# A nanobody against a Chloroflexota SCP domain

The target is an SCP domain-containing protein from a Chloroflexota bacterium, possibly just one domain of it.

Target sequence: MPAAPPPPDVANWPREVWRLINEVRARHGLPPLAYNETLAQVAQAHATDCLQRGWGSHVGSDGSNVRERMMRAGYDPVRWSECWAHTQSPQMAMEMWMNEAPPNDPHRRTILSTHLTEVGVGVVKPDWGYYFFADFGQPRDGP

Starting nanobody: QVQLVESGGGLVQPGRSLRLSCAASGYDLGNTQVAWYRQAPGKQRELVASIYGETFILYADSVKGRFTISRDNGKNTVYLQMNSLKPEDTAVYYCNVPDKDYWGQGTQVTVSS

Backbone model:
């Protein structure tokens, strides 16, 4: 099934999430992540898959993990990660991801990674809130 | 081994209340999102409520004002207080940790006169 685009009234939210991620990174002295359109398409397609089945997960309805989905789309990562949230806004997603305390802080560690260099974001609208998926990568041939 | 065990379901008359519990073993629920989903026969599974921390709470519109999700970190347990129950609330209710894709086995709630 082809990926549905983000709802029209929140079409800018994938890039808003990207902007908020980079705001947080700047406050921690980290370089910004580049926005990657392939990762955005991967994230949007997976979000659409979750929408169709009725719940969100890192695991696709076909059993795939995020690395497998990236590889299928032609993105060859040496490092990868995924954050996702079922919540009301980009700001809430960021708060959920950053409001973690070590050692149980996988979203925070992903956002503040010194190895990941790129991100793409997908957003879909189930009956309640939104599913946000942020897919992060370090490409094999990138910087 | 991680287990999520739901309890507190049953058969009740419309307008009554039930409190569901989701107790976790093998996994600390404290700093994770926990959700309640429900599924009626022949229908798609749907979100009822979710909680992360004390302040990040989401409810389906059909249950707002009637259901309350809460947590007790000392008991590693999440609750769903269900007031003013309606026949439309009849379903199997599942506890879920979305980030890990953990699911309980479910507890049946039946609202019938």

Both chains are numbered sequentially, without an antibody numbering scheme. Every structure and outcome here is a computer prediction, and no binding has been measured.

The site on the target includes a strand bearing W84 and H86, a helix bearing M92, E95, M96 and N99, and nearby residues such as W55, H58, H107 and W128. The binder meets it with all three CDR loops and part of its framework. Each trial modifies the best design so far and is compared with it.

## CDR3 and CDR2

Trial 1. Binder D99, in CDR3, hydrogen-bonds to target H107. How does D99G alter the interaction?

Result: The predicted interaction is enhanced, and D99G is kept. The glycine backbone hydrogen-bonds to target H58 and H107, and binder K100 gains a salt bridge with target E100, although binder L47 and L58 lose contact with target H86. Glycine's flexibility may let the loop settle closer.

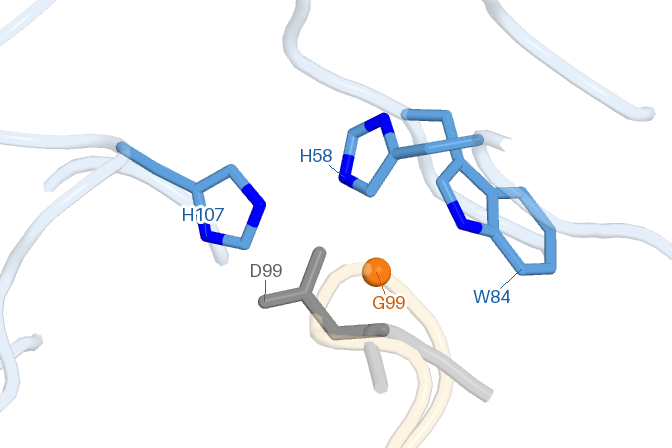
D99G near target H58, W84 and H107, with the old side chain gray, the new one orange and target residues blue. Each close-up shows one of several predicted models, with close polar atoms joined by dashes; the text follows the consensus of the predictions, so the two can differ.

Trial 2. Binder Y52, in CDR2, rests against target M92, E95 and M96. How does Y52R affect the favourability of binding?

Result: Predicted favourability falls sharply, and the change is dropped. No reliable arrangement of the complex emerges. A flexible, charged arginine probably cannot replace an aromatic ring against the methionines, even with a glutamate nearby.

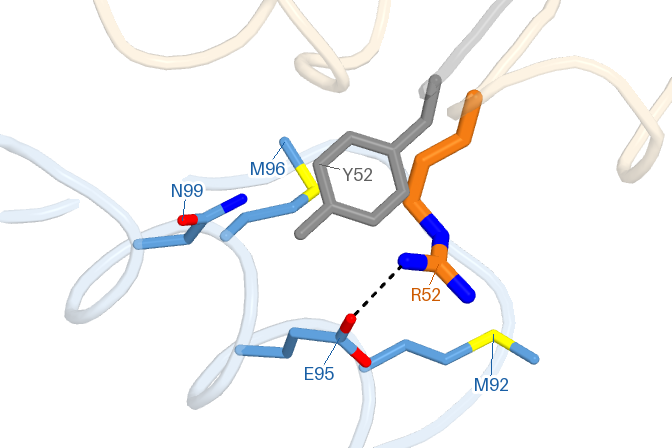
Y52R near target M92, E95, M96 and N99.

Trial 3. Binder Y59, in CDR2, only grazes target W128. Would Y59I bind better or worse?

Result: Neither; predicted binding is about the same, and Y59 stays. Isoleucine is just as peripheral, which probably explains the tolerance. Elsewhere, binder Y52 gains a hydrogen bond to target N99 without evident benefit.

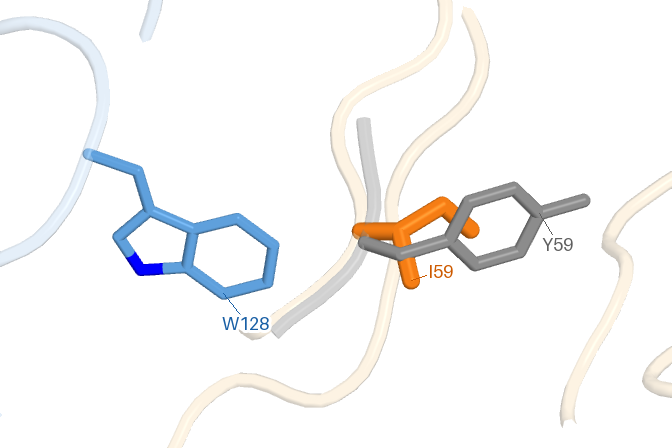
Y59I near target W128.

Trial 4. Binder P98, in CDR3, lies against target W84. Does P98K damage the interface?

Result: Yes, predicted binding suffers badly, and the change is dropped. The binder's placement becomes uncertain. One possibility is that a long, positively charged side chain is hard to accommodate beside target W84 and H86.

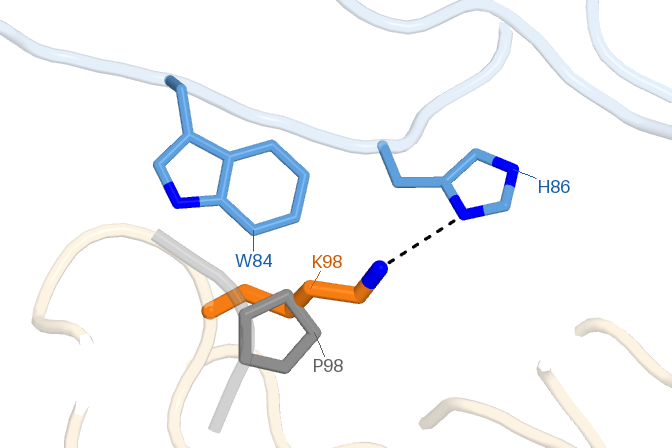
P98K near target W84 and H86.

## CDR1 and its neighbours at the strand and helix

Trial 5. Binder Q33, in CDR1, hydrogen-bonds to the backbone of target H86 and touches target M96. How should Q33H rank?

Result: Far below the best design so far in predicted binding, so Q33 stays. There is no dependable structure to inspect. Histidine can form hydrogen bonds, but its rigid ring may not reproduce glutamine's fit between strand and helix.

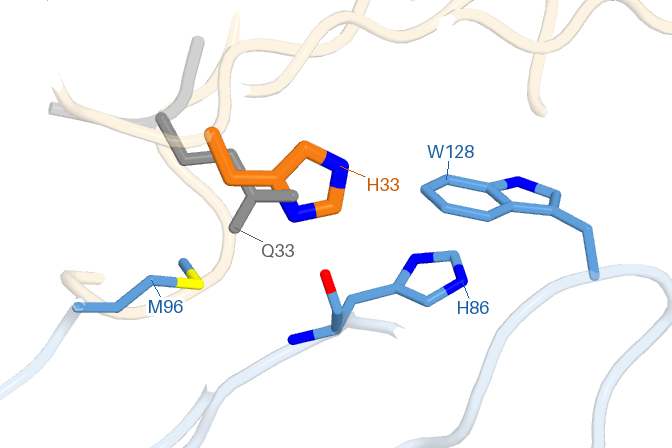
Q33H near target H86, M96 and W128.

Trial 6. Binder Q33 spans target H86 and M96, while binder F56, in CDR2, contacts target Q88. Does Q33R+F56M leave affinity intact?

Result: No, predicted affinity drops steeply, and neither change is kept. Again the complex has no trustworthy geometry. Arginine may be too long for position 33, but its effect cannot be separated from the loss of the ring at 56.

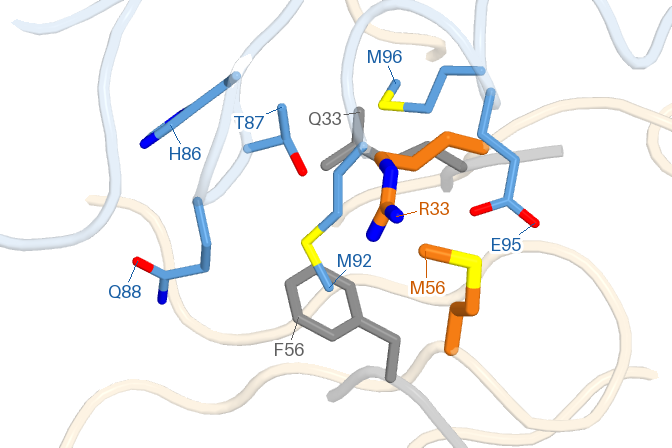
Q33R+F56M near target H86, T87, Q88, M92, E95 and M96.

## Loop contacts from H86 to H107

Trial 7. Binder K100, in CDR3, forms a salt bridge with target E100, contacts target H107 and hydrogen-bonds to the backbone of target N104. How does K100H alter the interaction?

Result: The modelled interaction is enhanced, and K100H joins D99G. Histidine hydrogen-bonds to target E100 and nestles against target P106 and H107. A compact ring that combines polar bonding with packing seems to outweigh the lost salt bridge.

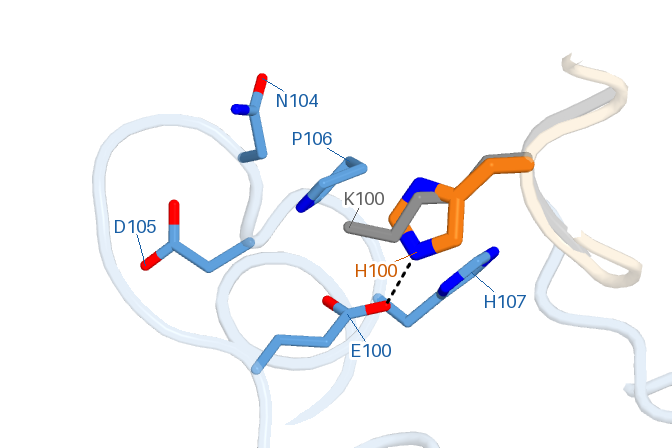
K100H near target E100, N104, D105, P106 and H107.

Trial 8. Binder Y52 now contacts target M92, E95 and M96 and hydrogen-bonds to target N99. How does Y52F affect the favourability of binding?

Result: Computed favourability goes down, so Y52 stays. Phenylalanine preserves the packing but lacks tyrosine's hydroxyl, and the bond to target N99 disappears. This suggests that the position needs both the ring and its polar tip.

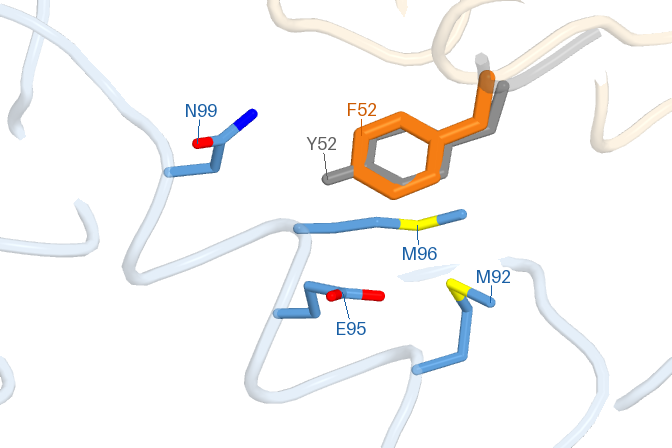
Y52F near target M92, E95, M96 and N99.

Trial 9. Binder Q33 still links the target's H86 backbone and M96. Would Q33T bind better or worse?

Result: Much worse, by prediction, and it is dropped. The binder finds no convincing position. Threonine is polar but short and branched, so it probably cannot span the same gap.

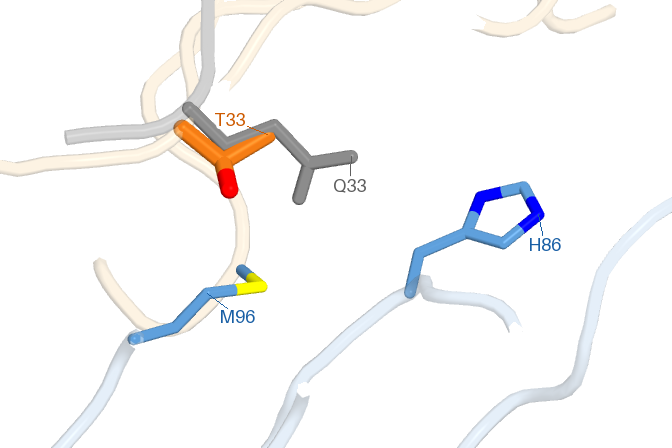
Q33T near target H86 and M96.

## CDR1 and CDR2 around M96 and W128

Trial 10. Binder L29, in CDR1, has no persistent target contact, and binder L58, in CDR2, touches target Q88. Does L29I+L58Y damage the interface?

Result: No, binding is predicted to benefit, and both changes are kept. I29 remains without a steady contact, while Y58 leans on target W128. Binder F56 also gains contact with that tryptophan as it leaves target M92. Aromatic packing is a plausible explanation, although neither change is tested alone.

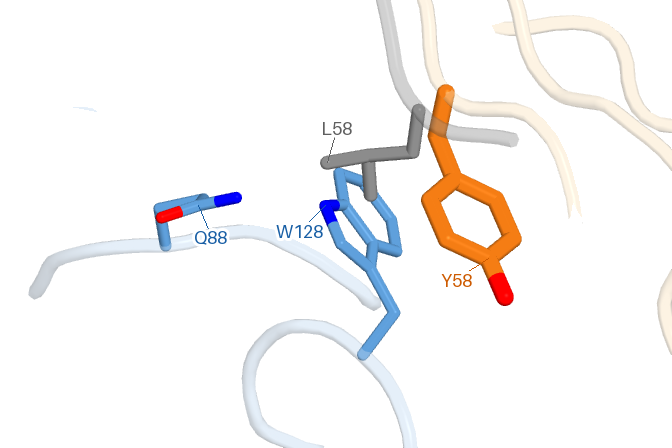
L58Y near target Q88 and W128.

Trial 11. With I29 and Y58 in place, binder Q33 retains its contacts with target H86 and M96. How should Q33T rank in this setting?

Result: Far below the best design so far in predicted binding, and it is dropped. Threonine does hydrogen-bond to the target's H86 backbone, but misses M96. Binder framework residue Q44 also loses its bond to the backbone of target Q52. The H86 bond alone appears insufficient without glutamine's reach.

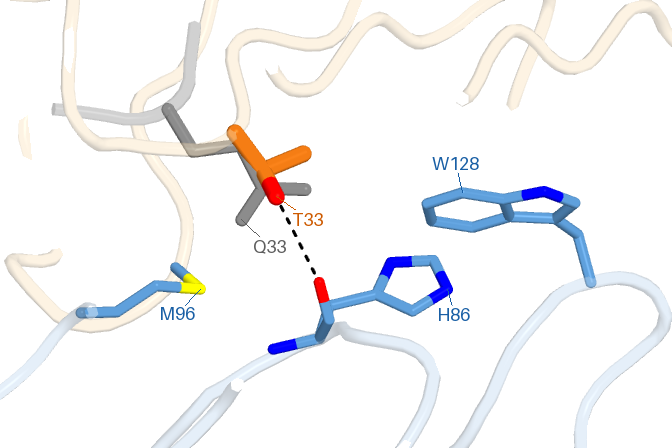
Q33T near target H86, M96 and W128.

Trial 12. Binder Q33 contacts target H86 and M96, and binder Y52 contacts target M92, M96 and N99. Does Q33T+Y52F leave affinity intact?

Result: No, predicted affinity falls heavily, and both changes are dropped. T33 keeps the backbone bond and touches target W128 instead of M96, while F52 loses the bond to target N99. Each change is unfavourable alone, and pairing them offers no rescue.

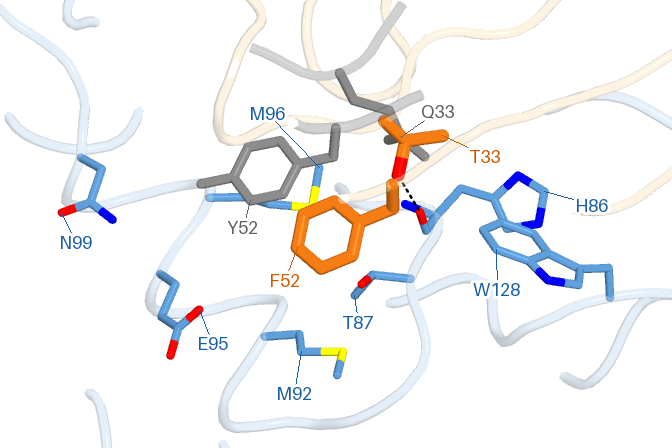
Q33T+Y52F near target H86, T87, M92, E95, M96, N99 and W128.

## The CDR1 rim and the central contacts

Trial 13. Binder D28, in CDR1, makes no lasting contact with the target. How does D28T alter the interaction?

Result: The predicted interaction is essentially unaltered, and D28 stays. Threonine makes no lasting contact either, so the charge here seems to matter little.

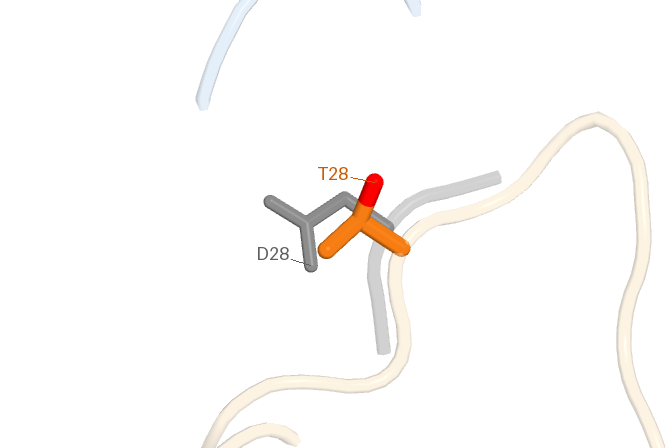
D28T, with no target residue close enough to be drawn.

Trial 14. Binder D28 lies off the interface, while binder Y52 rests on the target's methionines and bonds to its N99. How does D28T+Y52F affect the favourability of binding?

Result: Modelled favourability goes down sharply, and neither change is kept. T28 merely brushes target N104. F52 loses the hydrogen bond, and binder F56 shifts from target Q88 and W128 to M92. The single changes point to Y52F as the likelier cause, though the loss exceeds that in trial 8.

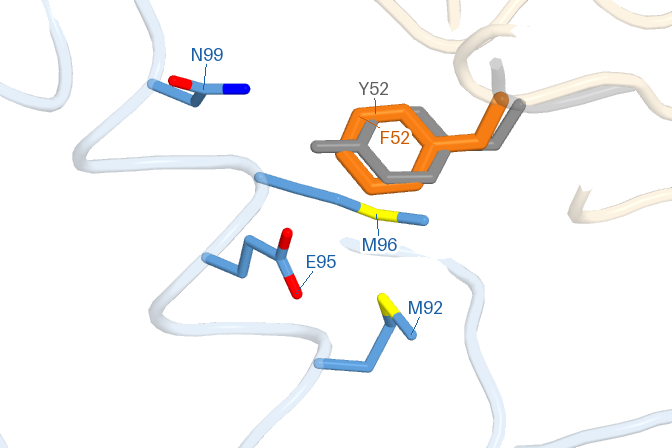
Y52F near target M92, E95, M96 and N99.

Trial 15. Binder P98 still sits against target W84. Would P98Q bind better or worse?

Result: Neither; it is expected to bind about equally well, and P98 stays. Glutamine maintains the contact, although binder D101 loses its hydrogen bond to target W84. Proline's ring thus seems dispensable, and lysine's earlier penalty may reflect its charge or greater length.

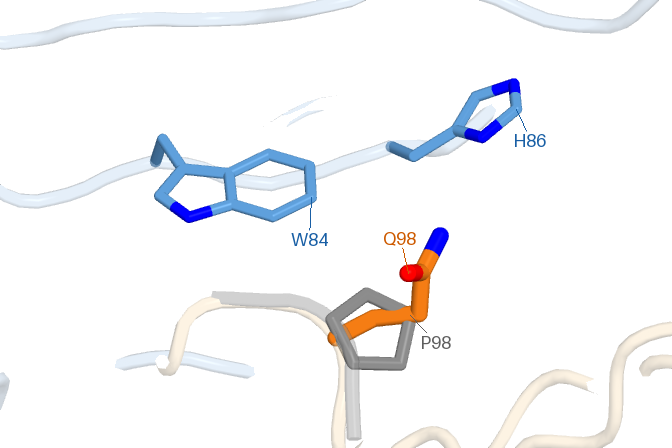
P98Q near target W84 and H86.

Trial 16. Binder N31, in CDR1, has no stable target contact, while binder Q33 bridges target H86 and M96. Does N31G+Q33T damage the interface?

Result: Yes, predicted binding suffers greatly, and both changes are dropped. G31 only skims target M96, and T33 again keeps the backbone bond but loses the methionine. Q33T alone causes a large loss, so glycine's own effect is unclear.

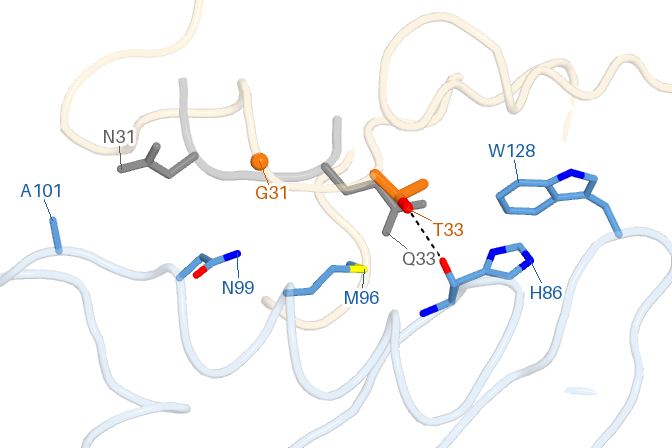
N31G+Q33T near target H86, M96, N99, A101 and W128.

## The interface as a whole

The best design overall comes from trial 10 and carries L29I+L58Y+D99G+K100H. Its interface is modelled with confidence, and its predicted binding is far better than the starting nanobody's.

Final sequence: QVQLVESGGGLVQPGRSLRLSCAASGYDIGNTQVAWYRQAPGKQRELVASIYGETFIYYADSVKGRFTISRDNGKNTVYLQMNSLKPEDTAVYYCNVPGHDYWGQGTQVTVSS

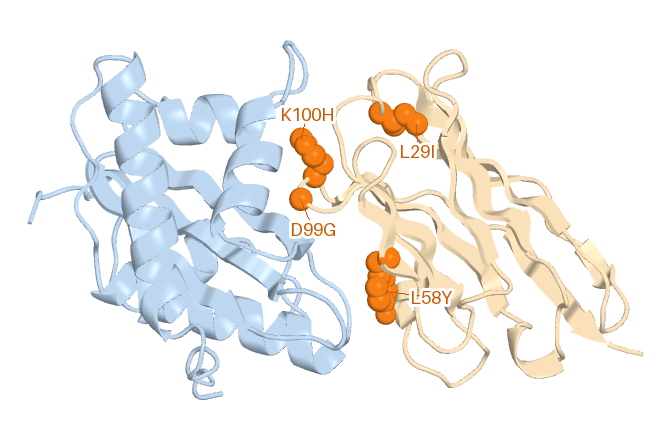
The final complex, with the target pale blue, the binder pale orange and side chains that differ from the start as orange spheres.

The predictions favour a binder with glutamine at 33, reaching both the target's H86 backbone and M96, and tyrosine at 52, covering the target's methionines while bonding to its N99. In CDR3, they favour glycine at 99 for backbone bonds to target H58 and H107, histidine at 100 against target E100, P106 and H107, and an uncharged proline or glutamine at 98 against target W84.

Aromatic binder residues F56 and Y58 appear to suit target W128, with Y58 supported only alongside I29. Binder Y37, R45 and W103 surround target W55, and binder D101 bonds to target S57, H58 and W84, but these positions are untested. Binder positions 28 and 59 tolerate the single changes tried.

The predictions argue against replacing the binder's Q33, removing the ring or hydroxyl of its Y52, or putting lysine at position 98.